Biochemist: The target is 3-hydroxyisobutyrate dehydrogenase from Gammaproteobacteria, or possibly one domain of it: MSAHPSIGFIGFGAMAQRMGANLREAGYAVSAYAEHQQDGERHGTPMEPLATLLPQAEVVIVSLPNDAILEQVLLGPDGVLARLESGRLLINTSTNSPALALRLEAAGRARGIAVVEAPVSGSTPEAEKAQLVVLAGGEPEAVERARPILETLGKTVHHVGPTGQGAAIKLAINGLMGAGLAALAEALAYATRAGLDAEVLFEVFGDLAVLSPHHQRKLAALRDGDFAPQFPAALMHKDMGLLLAELNATYQGAPTLAAAAQQLALGAELHPDADYLITADVLLEEAEDAATR

The starting design is a 78-residue minibinder: MFFRRFRRNMDMMKKTDDPDEIERRRQIMVRMTKLKLKSLGSSEKRRRFLRELQSVIDAEEGMADYFEGDFDEFEAMA

A model of the two together, with the target as the first chain:
Amino acid sequence: MSAHPSIGFIGFGAMAQRMGANLREAGYAVSAYAEHQQDGERHGTPMEPLATLLPQAEVVIVSLPNDAILEQVLLGPDGVLARLESGRLLINTSTNSPALALRLEAAGRARGIAVVEAPVSGSTPEAEKAQLVVLAGGEPEAVERARPILETLGKTVHHVGPTGQGAAIKLAINGLMGAGLAALAEALAYATRAGLDAEVLFEVFGDLAVLSPHHQRKLAALRDGDFAPQFPAALMHKDMGLLLAELNATYQGAPTLAAAAQQLALGAELHPDADYLITADVLLEEAEDAATR
Amino acid sequence: MFFRRFRRNMDMMKKTDDPDEIERRRQIMVRMTKLKLKSLGSSEKRRRFLRELQSVIDAEEGMADYFEGDFDEFEAMA
């Protein structure tokens, strides 16, 4: 019997907790670190300080909310990449800039640590069912080394390219997702101002192939008023900002994505912790108020 | 839109025996209410809204029990 490598999580929010549970069920020894909980258990996983976790973790899985926190935790003389033993593997499941992905890989390589970026598509239900889509970037050998773990987390593992391309495709995917929601919101707002009944709109739009399955689920949630955050507006806003910075750096014109980012920013400003679909609610409420004047 | 959605969720709760679906619908309604309260610009508007909300809930036999405790929080937001 081969032992599964021991796994340490750095960052243990809602997604990481489900990933950890699936890894434990598959036979991996799993522990986790979070800044504000370094002992006890969370979601069935032992919580430990970094000083205890890092010497024991053969694989480190990182799930942190933004570039600034990733830099603070992973880089520099006191960062995780400087403290891990040579030969270890780090899998970064965070959504971050491509530039940071390159810096993390380079810092790992300087220390003999393999670094794989593996952002995921899916939310906590998909994570719980091991149905995530994994978007892996890195050197082929490092990605293949990570693959057994990644296949425990997701239904599909795509090696999309070298380091940085995992981050880039994740931003492109979230840009499309956000722009689709913004366009839906504006179409519903127009139709409402034109005098169409809200229930007729939900029925008709719910019957259309022009909406992706994702946006059909957002339409149904909008109809019910279900704004529980499967993807918080603040995080969509952060990802759109990363995407626009990338587009600006490459001189690529993306007026549709820029306009969508403006609309999504409004929802994030008003309700940062609600699901990003809240942007559609804001526009629909305004349109309904105007139509009843 | 708020009260149309609220009534829709109450109707869906009454049509199921699944305790998980009942709790999911309750959480939708609680979150929706908190978001609405945050959007109202004055205490007078918030209190008027809560009086109407209470009336809607009270019109449905047994529904008020699902929101016991939550109303303390709603009133604190007003």

Where do the two meet?

Structural biologist: All the structures and binding outcomes here are computed, not measured. The site centers on a target helix ending in Leu222, Arg223 and Asp224, and the loop that follows, Gly225 through Pro229. Another target helix adds Asp281, Leu284 and Glu288, so the surface is largely acidic. The binder meets it with Met1 and two helices. The first presents Arg4, Arg5, Arg8 and Asn9, and the second Arg24, Arg25, Ile28, Arg31, Met32 and Leu35. Residues numbered in the hundreds are always the target's. Each trial starts from the best design so far, the baseline, and is compared with it.

Biochemist: Assuming the Ile28 to His variant were built, would it beat the starting design at binding?

Structural biologist: Probably not; it is predicted to fall far short. Ile28 rests against the target's Asp226, and with histidine the binder has no reliable placement. A polar ring may fit that spot poorly, but there are no new contacts to confirm it.

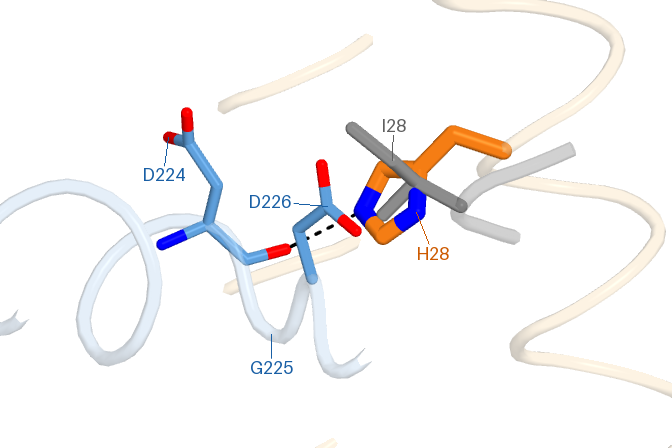
Ile28 to His, with the old side chain in gray, the new one in orange, and target residues Asp224, Gly225 and Asp226 in blue. These views use one predicted model apiece and draw its polar contacts as dashes; the description keeps to bonds found in a majority of the models.

Biochemist: Does Arg4 to Lys strengthen binding?

Structural biologist: No, predicted binding stays about the same. Arg4 forms a salt bridge with the target's Glu288, while lysine pairs with Asp197 instead. One charge pair seems as good as the other, and the baseline keeps arginine.

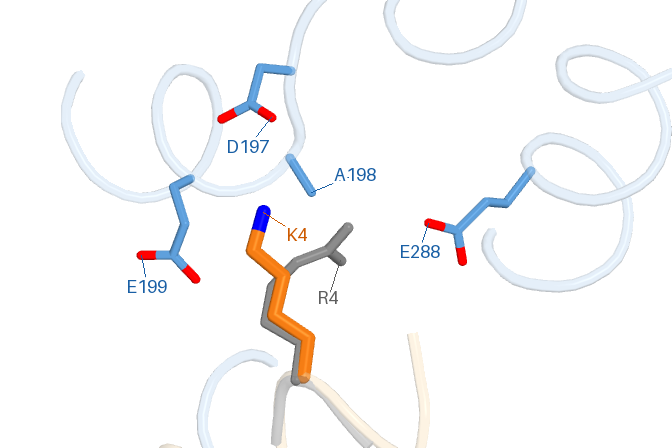
Arg4 to Lys, with target residues Asp197, Ala198, Glu199 and Glu288.

Biochemist: Consider Arg5 to Lys with Arg25 to Gln. Does that raise, lower, or preserve binding?

Structural biologist: It lowers predicted binding. Lys5 keeps the salt bridge to the target's Asp281, but loses arginine's hydrogen bond to the Leu222 backbone and its contact with Asp224 and Gly225. Gln25, being neutral, gives up a salt bridge to Asp224. The binder's Arg4 newly touches Ala198, evidently without making up the difference. Either substitution could be responsible.

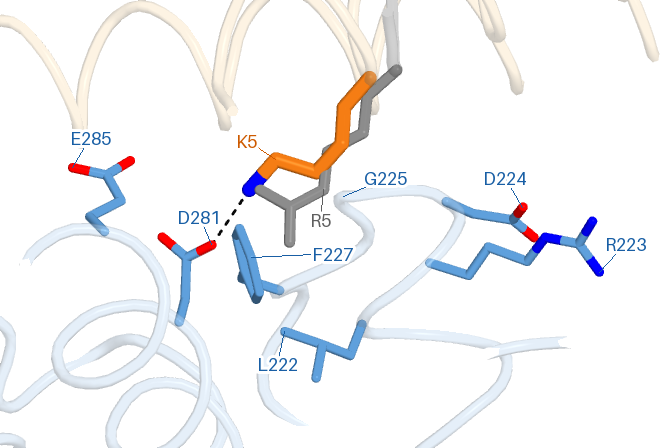
Arg5 to Lys, with target residues including Leu222, Asp224, Gly225 and Asp281.

Biochemist: Would a variant with Arg4 to Tyr and Asn9 to Arg beat the baseline?

Structural biologist: Probably not; its modelled binding is far weaker. In the baseline, Arg4 pairs with the target's Glu288 and Asn9 hydrogen-bonds to the Asp224 backbone. The variant cannot be placed with confidence. A long arginine may not fit where a short amide meets the backbone, but the two effects can't be separated.

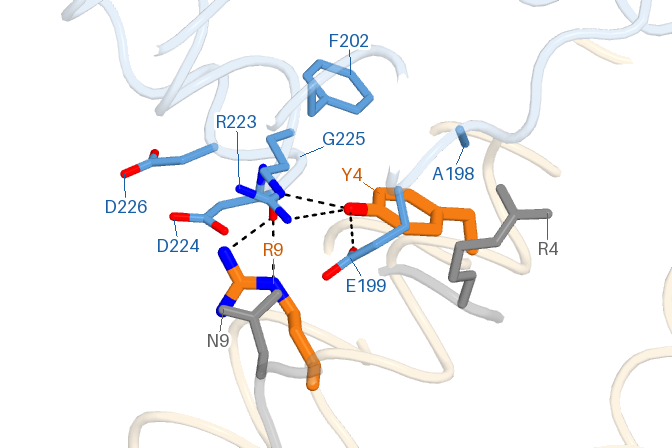
Arg4 to Tyr and Asn9 to Arg, with target residues including Ala198, Phe202 and Asp224.

Biochemist: Do Met1 to Arg and Arg8 to Gln strengthen binding?

Structural biologist: No, binding is predicted to weaken. Met1 lies against the target's Leu284 and Glu288, with a backbone hydrogen bond to the latter. Arg1 gains salt bridges to Asp281, Glu285 and Glu288 but loses that bond and the leucine contact. Gln8 hydrogen-bonds to Glu199, giving up Arg8's salt bridge to Asp224 and its contact with the like-charged Arg223. The binder's Arg5 also slips off Asp224. Exposed salt bridges compete with water, so perhaps the new ones don't repay those losses.

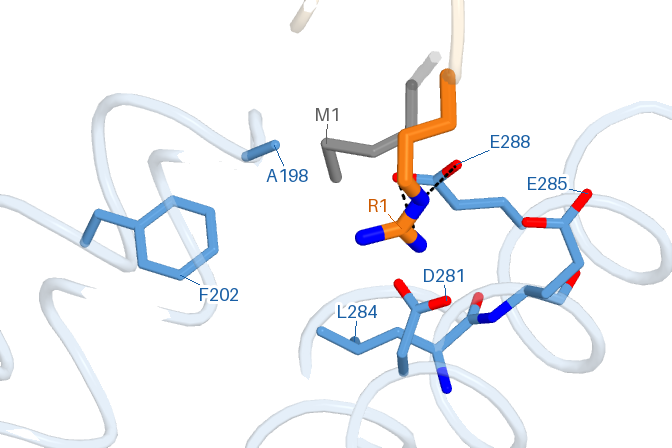
Met1 to Arg, with target residues including Asp281, Leu284, Glu285 and Glu288.

Biochemist: Consider Ile28 to Lys. Does it raise, lower, or preserve binding?

Structural biologist: It lowers predicted binding sharply. Lysine might seem a natural partner for the target's Asp226, where isoleucine sits, yet no dependable bound arrangement emerges. Taken with histidine, this suggests that isoleucine's compact, branched shape matters more here than matching the charge.

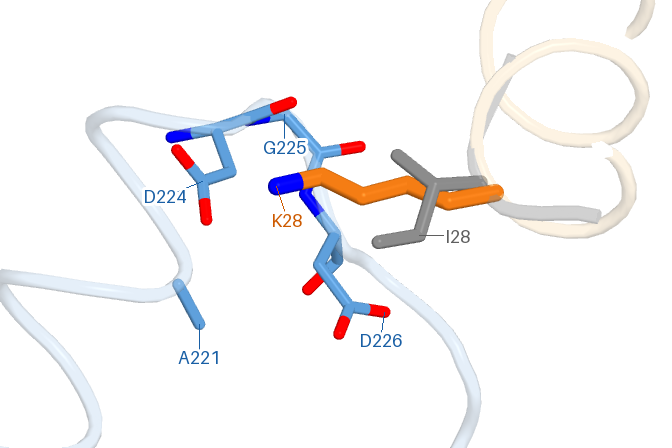
Ile28 to Lys, laid onto the earlier design's pose, with target residues Ala221, Asp224, Gly225 and Asp226.

Biochemist: Assuming the Met32 to Tyr variant were built, would it beat the baseline?

Structural biologist: Most likely, yes; it is predicted to bind better. Met32 touches only the target's Gly225, whereas tyrosine also reaches Phe227. Glycine leaves the backbone exposed, and a flat ring plausibly covers it while meeting the nearby aromatic side chain. The gain comes even though the binder's Arg5 loses contact with Asp224, and Arg31 with Phe227. Tyr32 joins the baseline.

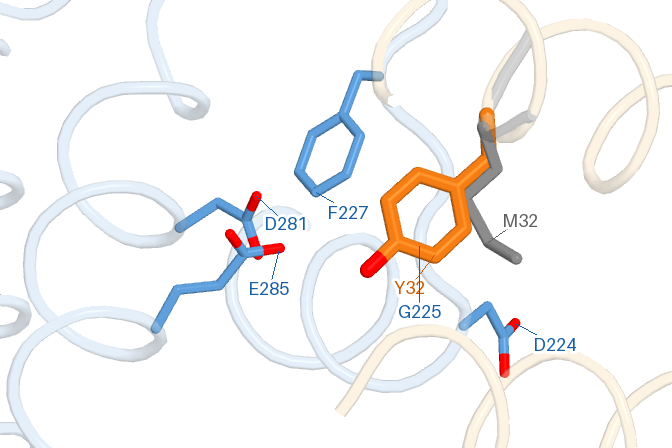
Met32 to Tyr, with target residues including Gly225, Phe227 and Asp281.

Biochemist: Does Arg24 to Asn strengthen binding?

Structural biologist: No, computed binding hardly changes. In this baseline Arg24 only grazes the target's Asp226, so there is probably little to lose. Asparagine makes no lasting contact, and the binder's Arg5 returns to Asp224. The substitution isn't kept.

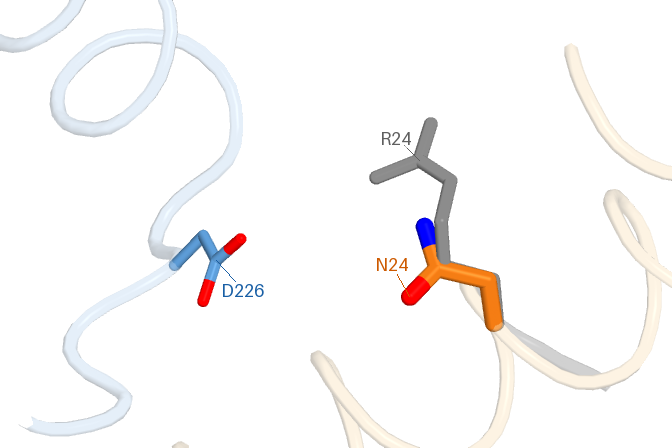
Arg24 to Asn, with target residue Asp226.

Biochemist: Consider Arg4 to Lys again, now alongside Tyr32. Does it raise, lower, or preserve binding?

Structural biologist: It preserves predicted binding. This time lysine makes the same salt bridge to the target's Glu288 as arginine does. The two again look interchangeable, and the baseline stands.

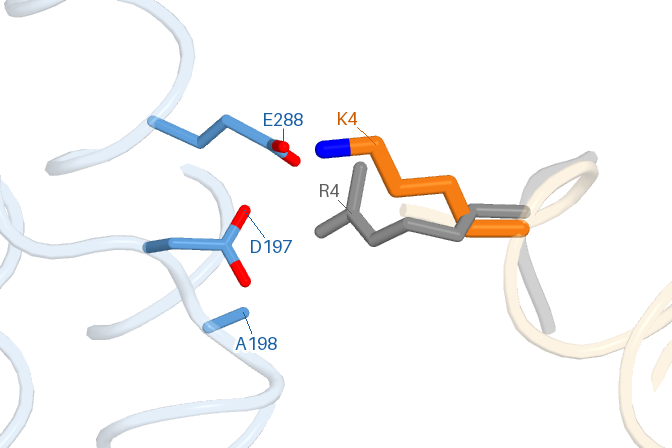
Arg4 to Lys, with target residues Asp197, Ala198 and Glu288.

Biochemist: Would an Arg25 to Ala variant beat the baseline?

Structural biologist: Probably not; it is expected to fall short. Alanine has neither the reach nor the charge for Arg25's salt bridge to the target's Asp224, although the binder's Arg5 regains contact there. Since this substitution comes alone, it is good evidence that the bridge matters.

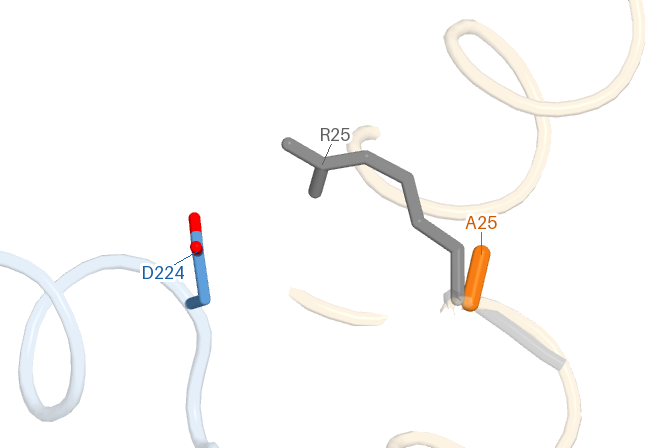
Arg25 to Ala, with target residue Asp224.

Biochemist: Do Arg5 to Leu and Arg31 to Val strengthen binding?

Structural biologist: No, predicted binding gets much weaker. Arg5 bonds to the target's Leu222 backbone and to Asp281, and Arg31 leans on Ala228. The variant yields no trustworthy complex. Leucine's side chain can make neither polar bond, and valine may be too short to reach the loop, so either could contribute.

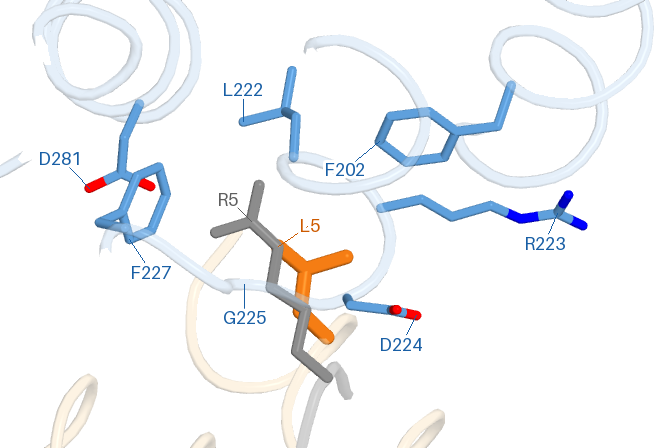
Arg5 to Leu, with target residues including Leu222, Gly225 and Asp281.

Biochemist: Consider Ile28 to Arg with Arg31 to Tyr. Does binding rise, fall, or hold?

Structural biologist: It falls in the predictions. Arg28 spreads across the target's Asp224, Gly225 and Asp226, forming salt bridges with both aspartates. Tyr31 adds Phe227 and Pro229 to the existing Ala228 contact, and the binder's Arg5 touches Asp224 again. These gains don't explain the decline. The earlier trials at position 28 make the loss of isoleucine the likelier cause.

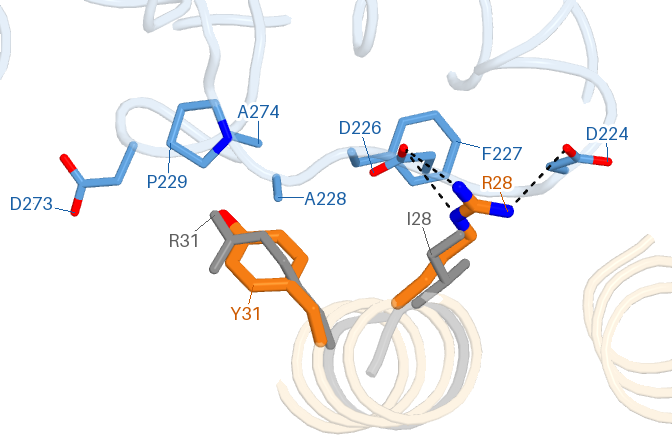
Arg31 to Tyr and Ile28 to Arg, with target residues including Asp224, Asp226, Phe227 and Pro229.

Biochemist: If Ile28 to Arg were combined with Tyr32 to Met, would that beat the baseline?

Structural biologist: Probably not; it is predicted to trail by a wide margin. Arg28 again pairs with both target aspartates and Arg5 regains Asp224, but the binder's Arg25 loses its bridge there, perhaps through competition with Arg28. Met32 also gives up tyrosine's contact with Phe227. Two apparently useful interactions disappear together.

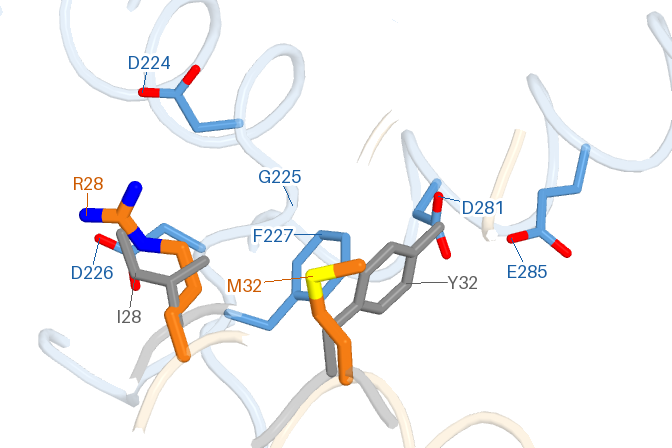
Ile28 to Arg and Tyr32 to Met, with target residues including Asp224, Gly225, Asp226 and Phe227.

Biochemist: Do Arg4 to Trp and Arg31 to Tyr strengthen binding?

Structural biologist: Yes, they strengthen predicted binding. Trp4 trades the Glu288 salt bridge for contact with the target's Ala198, Glu199 and Phe202, while Tyr31 covers Phe227 and Pro229 as well as Ala228. The binder's Arg5 and Ile28 both pick up Asp224. The rings plausibly bury more nonpolar surface than the arginines, though neither can be credited alone. Both enter the baseline.

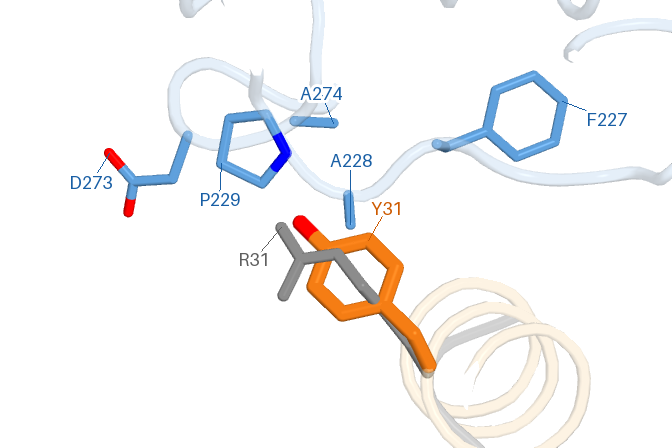
Arg31 to Tyr, with target residues including Phe227, Ala228 and Pro229.

Biochemist: Consider Tyr31 to Arg with Tyr32 to Phe. Does that raise, lower, or preserve binding?

Structural biologist: It lowers modelled binding. Arg31 only brushes the target's Asp226 and Ala228, whereas Phe32 keeps tyrosine's contacts with Gly225 and Phe227. Elsewhere in the binder, Trp4 reaches Arg223, Lys36 pairs with Glu285, and Ile28 leaves Asp224. The contacts point toward the lost ring at position 31, but the missing hydroxyl at 32 may count too.

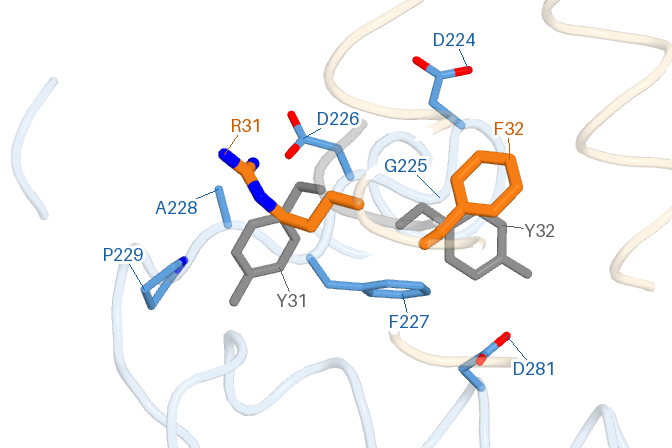
Tyr32 to Phe and Tyr31 to Arg, with target residues including Gly225, Phe227, Ala228 and Pro229.

Biochemist: Assuming a variant with Arg5 to Gln and Glu52 to Arg were built, would it beat the baseline?

Structural biologist: Most likely, yes; predicted binding improves, and both substitutions are kept. Gln5 retains the hydrogen bond to the target's Leu222 backbone and the contact with Asp224 and Gly225. It releases Asp281, which the binder's Tyr32 now touches and hydrogen-bonds to. Trp4 gains Arg223, while Ile28 loses Asp224 and Tyr31 loses Pro229. Position 52, on the binder's third helix, makes no lasting contact before or after. Its charge reversal might suit an acidic site from a distance, so the credit remains unassigned.

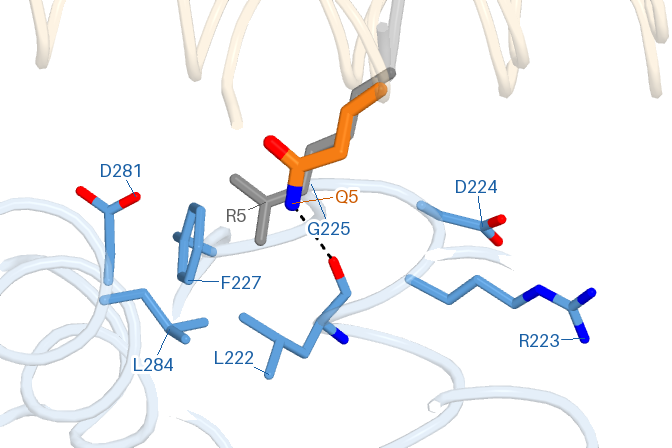
Arg5 to Gln, with target residues including Leu222, Asp224, Gly225 and Asp281.

Biochemist: Which design comes out best overall?

Structural biologist: The one carrying Trp4, Gln5, Tyr31, Tyr32 and Arg52. Its interface is modelled with confidence, and it is predicted to bind far better than the start: MFFWQFRRNMDMMKKTDDPDEIERRRQIMVYYTKLKLKSLGSSEKRRRFLRRLQSVIDAEEGMADYFEGDFDEFEAMA

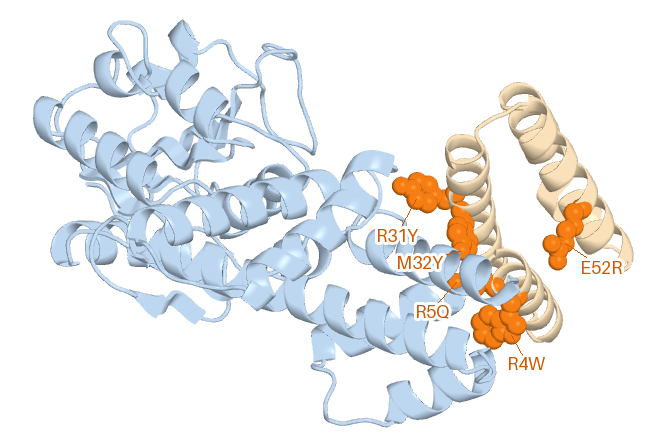
The whole final complex, with the target in pale blue, the binder in pale orange, and side chains that differ from the start as orange spheres.

Biochemist: So what does this target want from a binder?

Structural biologist: The predictions favor a close fit along the target's Leu222 to Ala228. On the binder's second helix, that means arginine at 25 for Asp224, compact isoleucine at 28, and tyrosine at 32 over Gly225 and Phe227, each supported by single substitutions. Paired substitutions suggest tyrosine at 31, tryptophan at 4 against Phe202, and a side chain at 5, such as glutamine, that can hydrogen-bond to the Leu222 backbone. More tentatively, they favor keeping Met1, Arg8 and Asn9, while Arg24 looks dispensable.

The predictions argue against histidine, lysine or arginine at 28, against losing the Arg25 bridge, and against adding positive residues at the interface merely because the site is acidic. Variants with extra salt bridges repeatedly fare worse here, while the best design pairs aromatic contacts with well-placed polar bonds.